An arginine on a helix of 4-oxalocrotonate tautomerase from Oscillospiraceae marks the site studied here, where it meets two tyrosines of a designed nanobody. The rest of this helical target surface mixes charged side chains with alanine, glycine and leucine.

Target sequence: MPFIDVKASCEITSEQELRLKEALGEAIARIPGKSESRLMLCFQDNMRMWYAGKDDGPTVMVHTAIYGTTTADAVEDFGQAAVGLMREVLGAKNVYLRMSQGTDWAF

Starting nanobody: EVQLVESGGGLVQAGGSLRLSCAASGSISDTLYAGWYRQAPGKQRVVVASIFGSGKTDYSNSVKGRFTISRDNAKNTVYLQMNSLKPEDTAVYYCWLLRYSGSSYWGQGTQVTVSS

Folding the sequences together gives this model.
Amino acid sequence: MPFIDVKASCEITSEQELRLKEALGEAIARIPGKSESRLMLCFQDNMRMWYAGKDDGPTVMVHTAIYGTTTADAVEDFGQAAVGLMREVLGAKNVYLRMSQGTDWAF
Amino acid sequence: EVQLVESGGGLVQAGGSLRLSCAASGSISDTLYAGWYRQAPGKQRVVVASIFGSGKTDYSNSVKGRFTISRDNAKNTVYLQMNSLKPEDTAVYYCWLLRYSGSSYWGQGTQVTVSS
Repeated sequence: MPFIDVKASCEITSEQELRLKEALGEAIARIPGKSESRLMLCFQDNMRMWYAGKDDGPTVMVHTAIYGTTTADAVEDFGQAAVGLMREVLGAKNVYLRMSQGTDWAF
Repeated sequence: EVQLVESGGGLVQAGGSLRLSCAASGSISDTLYAGWYRQAPGKQRVVVASIFGSGKTDYSNSVKGRFTISRDNAKNTVYLQMNSLKPEDTAVYYCWLLRYSGSSYWGQGTQVTVSS
């Protein structure tokens, strides 16, 4: 059960959102036991964001939560793909990705 | 490090066909997302066709049914078959590719001109 929460300082057009949705669905499968079939996505655009004291972006924060745990290699593989995706699809200059892992879920 | 080189553009009459090729200098088997974009004079670059790591494809409404994106991992090449071409398809066509590693690449572009 993965959840991906994308906050962007720039606009995300409908066309960009579709590309991100499809590519994130592909990328989440790099984490063993995860797939698009249980993936929840959230997109927030036009966010008021600052990085290094500047607001000149585009800036993107990606939080991925997964049920259970995974390997450091899987985190790196997914993170590189997702960060690259934000840079190329949204033109993001600043991108962070953080993954939280654990069983503290209700569903 | 991968370089992308587009070819197959040119001048064609309306109703004709062209096949664009995007040759990569290295392996494309670890591709998350690849696509063809186009930029008409005075307009923004827009996506035309996409192919994902799974082989799933997607097309803009303006080309759906006329264009087909494909790839050949053995030849490290992405293709765009363009049929039933219209003057409105006149643009510079760009190949783009994003690896699962997060590395991305653009080609230099190839001109397609469709005359009436």

That arginine is target R19, and the tyrosines are binder Y33 and Y37. Each round mutates the current lead, the best design so far. All structures and outcomes here come from computational predictions judged at the interface, and none is measured.

What happens when the binder changes L to F at position 32, in CDR1, and S to V at position 101, in CDR3? The pair scores far below the starting design. L32 lies against target A23, E26 and A27, while S101 only grazes target Q80. The variant cannot be placed reliably on the target. A phenyl ring may be too bulky for the alanine patch, but neither mutation is tested alone, and both are dropped.

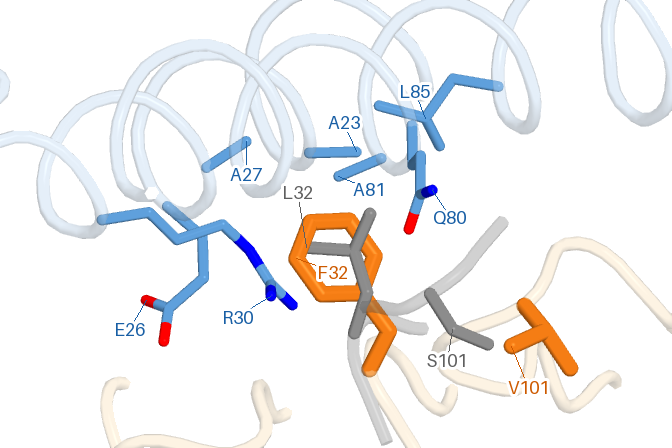
L to F at position 32 and S to V at position 101 near target A23, E26, A27 and Q80, with old side chains gray, new ones orange and target residues blue. Throughout, dashed lines are the polar contacts of just the one model drawn; the text goes by what most predictions agree on, which may be fewer bonds.

How does S to Q at position 101 fare? It comes out ahead in the prediction and becomes the current lead. The longer glutamine rests against target D77, and its neutral amide plausibly suits that acidic neighbor.

Contacts also shift elsewhere. Target R19 leaves binder Y33 and Y37 to pack against binder F52 and form a salt bridge with binder D58. Binder W96 gains target G84, and binder V47 loses target E15. The benefit may therefore extend beyond the new local contact.

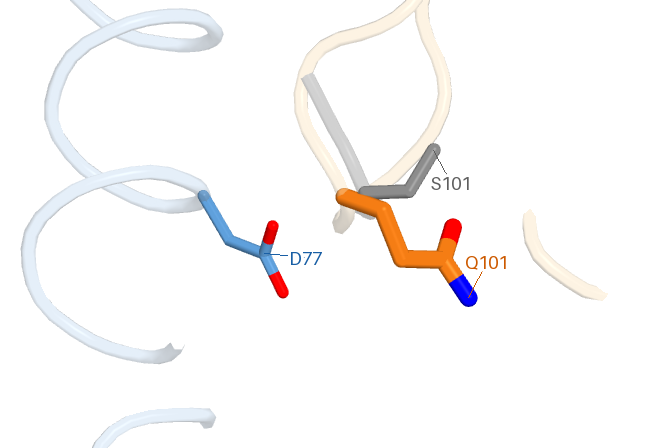
S to Q at position 101 beside target D77, with the old binder laid onto the new pose.

What follows from F to K at position 52, in CDR2? The modelled interaction gets much weaker, so the phenylalanine stays. Its ring covers target R19, E22 and A23, whereas the lysine variant has no dependable pose. Lysine could in principle pair with a nearby glutamate, but a flexible, charged chain probably cannot replace a broad nonpolar surface.

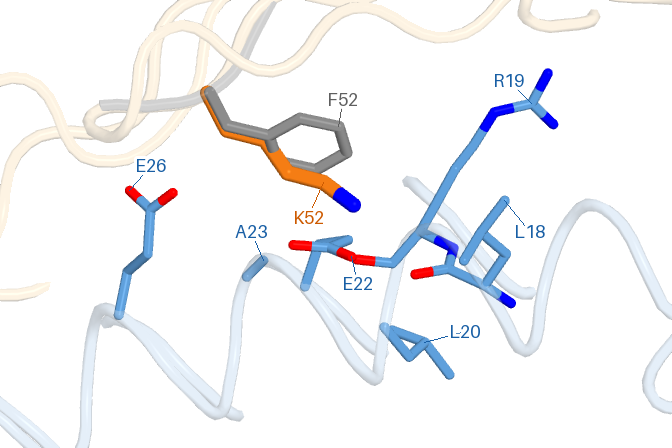
F to K at position 52 near target R19, E22 and A23, with the variant laid onto the earlier design's pose.

Where does Y to L at position 33, in CDR1, leave the design? Predicted affinity is essentially unchanged, and the current lead keeps its tyrosine. Y33 packs against target L85, while leucine only brushes target R19, A23, L85 and V89. Binder L32 picks up target L85, which may compensate, although binder W96 and L98 lose target G84 and A81, respectively.

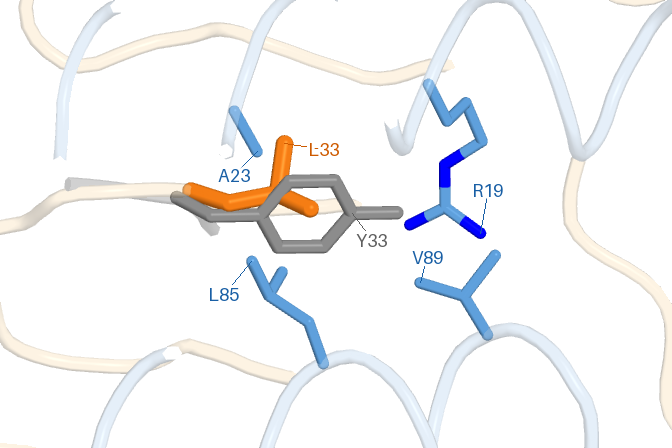
Y to L at position 33 among target R19, A23, L85 and V89.

What is the effect of G to K at position 53, in CDR2, together with Q to R at position 101? The combination is predicted to destabilize the complex greatly and is set aside. In the current lead, the G53 backbone hydrogen bonds to target E26, and Q101 touches target D77. No trustworthy arrangement emerges for the variant. A long side chain in place of glycine might distort or crowd the loop, but this round cannot separate the two mutations.

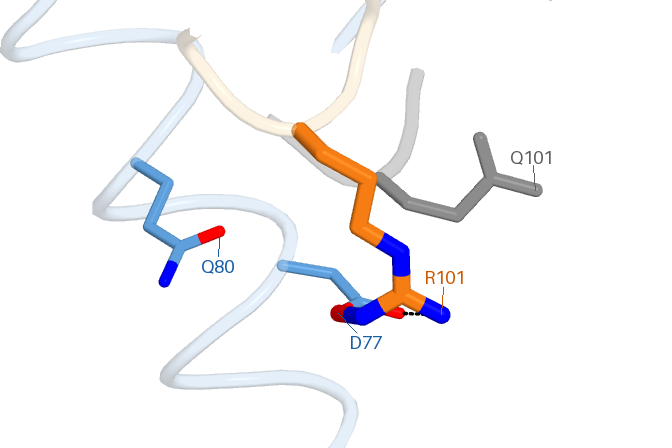
Q to R at position 101 near target D77 and Q80.

How about S to Y at position 54, in CDR2, with W to N at position 96, in CDR3? This variant falls far behind in the prediction, and neither mutation is kept. S54 hydrogen bonds to target E26 through both backbone and side chain, and W96 lies across target G84 and E88. The new pose is uncertain. Losing either the small, well-placed hydroxyl or the broad indole could account for the drop.

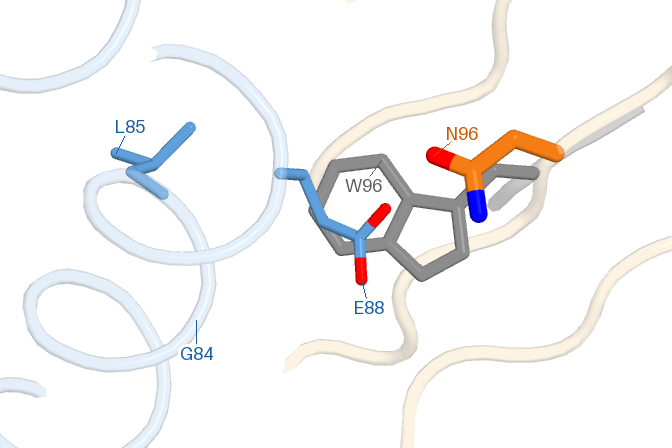
W to N at position 96 near target G84, L85 and E88.

What does Y to R at position 100, in CDR3, do? Predicted affinity decreases sharply, leaving the current lead as it is. Y100 hydrogen bonds to target E26 and packs against both that glutamate and target R30. The arginine variant finds no convincing placement, perhaps because it removes the ring and brings a positive charge toward the target's own arginine.

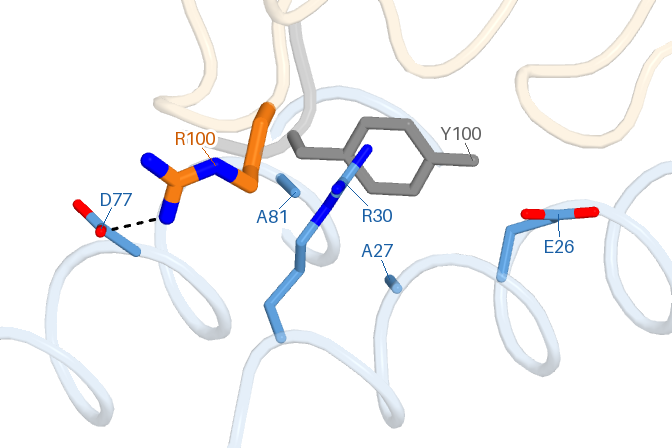
Y to R at position 100 near target E26, A27 and R30.

What comes of T to S at position 31, in CDR1, plus D to F at position 58, in CDR2? The pair scores far below the current lead and is discarded. Neither residue at position 31 holds a steady target contact. At position 58, the salt bridge to target R19 gives way to packing on target L18 and R19.

Among other shifts, binder F52 loses that arginine while binder Y33 gains a hydrogen bond to it. Replacing a polar partner of the arginine with a ring is the likelier cause, though an indirect effect from position 31 remains possible.

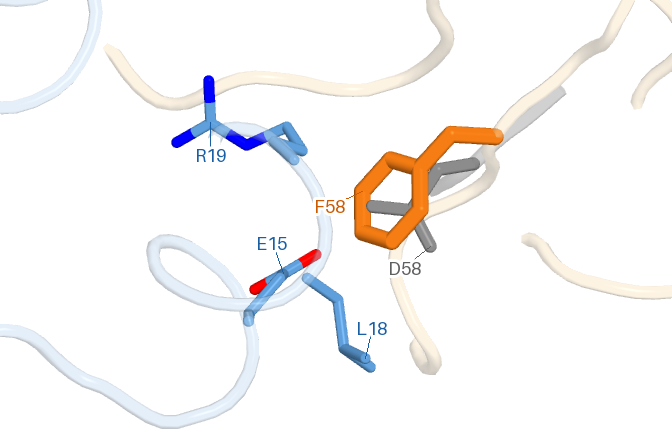
D to F at position 58 near target E15, L18 and R19.

How does the design respond to Q to I at position 101? The modelled interaction gets far weaker, and glutamine is retained. Both side chains pack against target D77, so the contacts alone do not explain the difference. One possibility is that a branched hydrocarbon shields the carboxylate from water without offering a polar group in return.

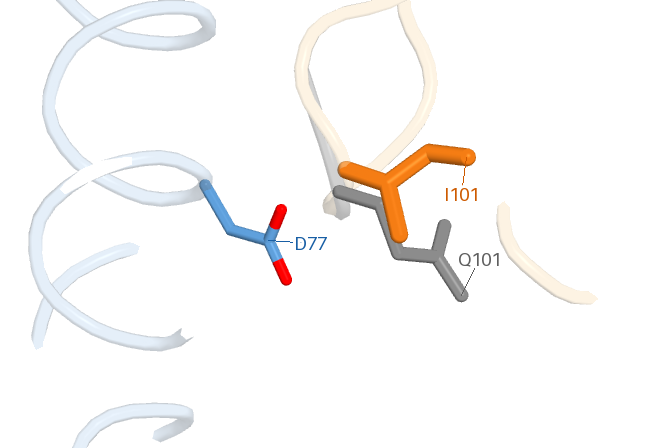
Q to I at position 101 beside target D77.

And what of Q to R at position 101 on its own? It comes out far behind in the prediction and is not adopted. Despite its opposite charge, arginine only skims target D77, along with target Q80. Binder G53 and Y100 both lose their hydrogen bonds to target E26, and gains such as a bond from binder S104 to target E88 apparently do not compensate.

This mutation thus causes a large loss without its earlier partner, lysine at position 53. That lysine may still have contributed, since only the double variant lacks a reliable pose.

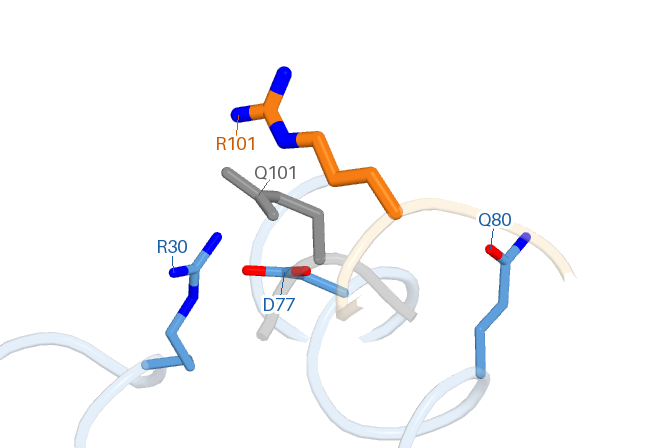
Q to R at position 101 with target R30, D77 and Q80.

What results from Y to V at position 100? It is predicted to destabilize the complex severely, so tyrosine remains. The variant cannot be positioned with confidence, and valine is probably too short to reproduce tyrosine's contacts with target E26 and R30. Since both a charged and a small nonpolar replacement do poorly, the ring or its hydroxyl appears to matter.

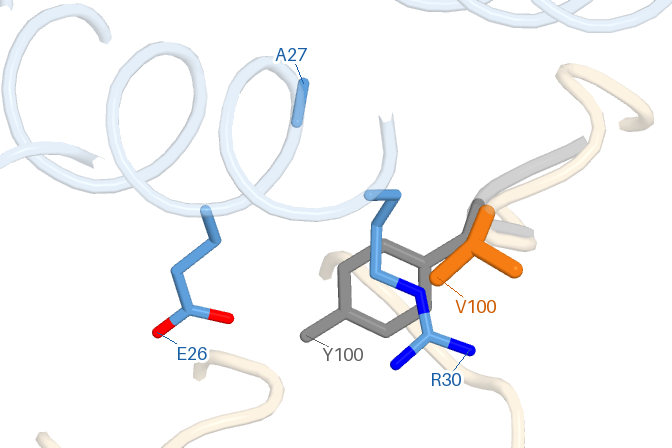
Y to V at position 100 near target E26, A27 and R30.

How does W to R at position 96 compare? Predicted affinity decreases steeply, and the current lead stands. Arginine might seem a natural partner for target E88, but no settled pose emerges. Tryptophan covers both that glutamate and target G84. Glycine leaves an open patch on a helix, which a flat ring plausibly covers better than arginine or the earlier asparagine.

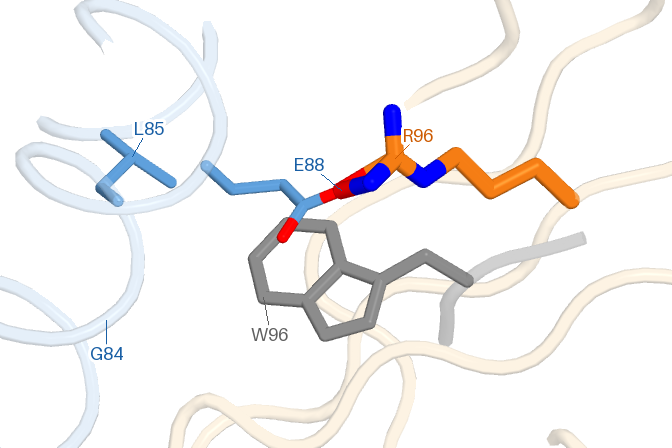
W to R at position 96 near target G84, L85 and E88.

What happens with D to Q at position 58? The modelled interaction gets stronger, making this the current lead. Glutamine gives up the salt bridge to target R19, but packs against target L18 and R19 and hydrogen bonds to the backbone of that leucine. Binder Y33 now both packs against and hydrogen bonds to the arginine. Binder K56 no longer sits close to the like charge of target K21, although it loses its packing on target E22, and binder W96 loses target G84.

The earlier phenylalanine variant shares most of these changes, which points to glutamine's bond with the target backbone as a likely advantage.

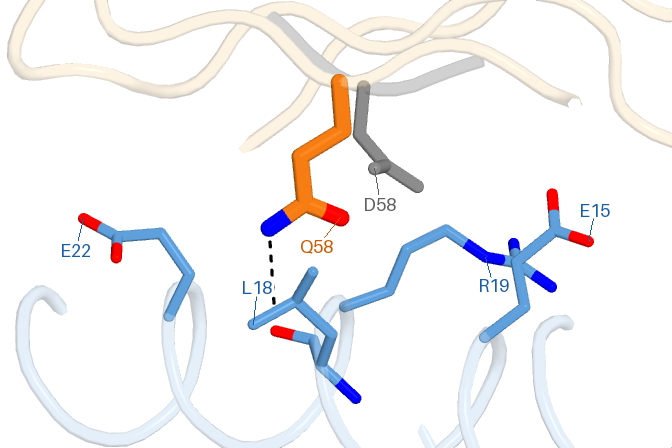
D to Q at position 58 near target E15, L18, R19 and E22.

Where does Q to I at position 58 land? It scores far below the current lead, so glutamine stays. Isoleucine lies against target L18, R19 and E22, but its side chain cannot hydrogen bond to the backbone. Binder Q101 also loses target D77, while new contacts include a bond from binder S50 to target R19. Taken with the phenylalanine variant, this suggests that position 58 needs a polar group and that packing alone is insufficient.

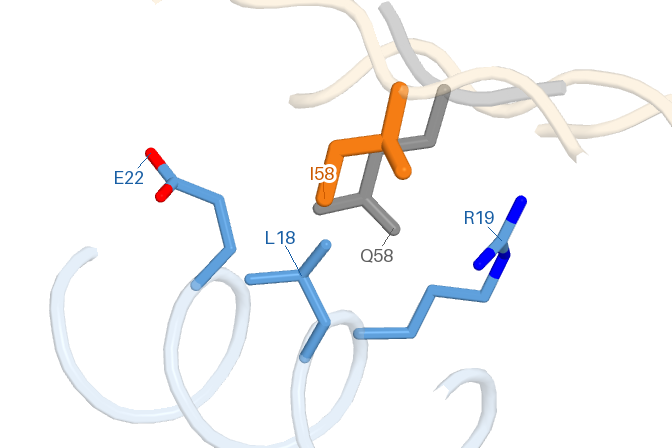
Q to I at position 58 near target L18, R19 and E22.

What does S to R at position 50, in CDR2, bring? The variant comes out far behind in the prediction and is dropped. Serine makes only glancing contact with target R19, and the arginine variant has no reliable placement. Crowding and repulsion between the two arginines are both reasonable explanations.

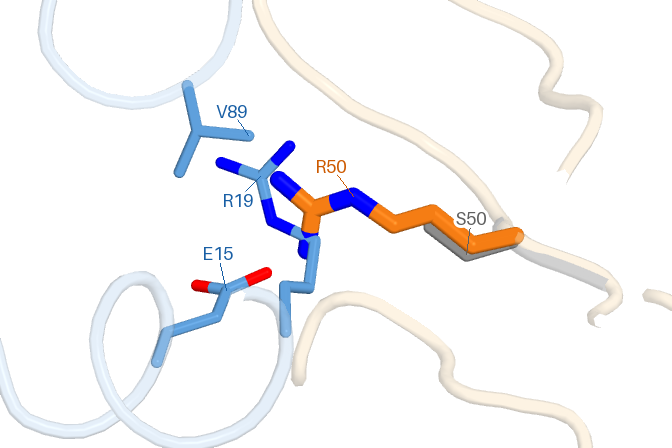
S to R at position 50 near target E15, R19 and V89, with the variant laid onto the earlier design's pose.

How do K to I at position 56, in CDR2, and R to T at position 99, in CDR3, fare together? Predicted affinity increases, and both mutations join the current lead. Position 56 exchanges a salt bridge with target E22 for packing against the same residue. Position 99 just grazes target A81 before and after. Exposed salt bridges often contribute little, so contact with the glutamate's carbon chain may be worth more, but neither mutation can be credited separately.

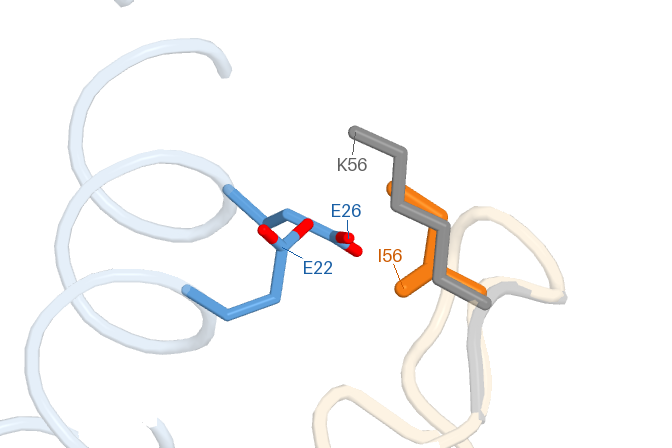
K to I at position 56 near target E22 and E26.

This design is the best overall and scores far above the start, with a confidently predicted interface. It carries K to I at position 56, D to Q at position 58, R to T at position 99 and S to Q at position 101.

Final nanobody: EVQLVESGGGLVQAGGSLRLSCAASGSISDTLYAGWYRQAPGKQRVVVASIFGSGITQYSNSVKGRFTISRDNAKNTVYLQMNSLKPEDTAVYYCWLLTYQGSSYWGQGTQVTVSS

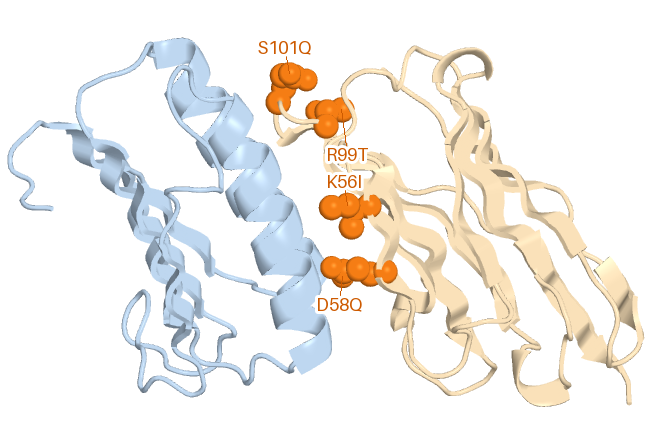
The whole final complex, with the target pale blue, the binder pale orange and the side chains that differ from the start as orange spheres.

Against this target, the predictions favor a binder that lays nonpolar and aromatic side chains across the helices. Binder L32 covers target A23, E26 and A27, and binder F52 covers target R19, E22 and A23. In CDR3, W96 meets target E88, L98 meets target L85, and Y100 meets target A27 and R30. The rings at positions 52, 96 and 100 look especially worth keeping, whereas position 33 tolerates leucine in the one setting tried.

Around that packing, the predictions favor neutral polar groups: glutamine at position 58 for the backbone of target L18, glutamine at position 101 beside target D77, and the small G53 and S54 for target E26. Binder D30 keeps its salt bridge to target R30, though it is never varied, and isoleucine at position 56 is favored alongside threonine at position 99. They disfavor hydrophobic replacements for either glutamine, and every variant that adds a lysine or arginine scores far lower, so an acidic residue nearby on this target is not enough reason to introduce a positive charge.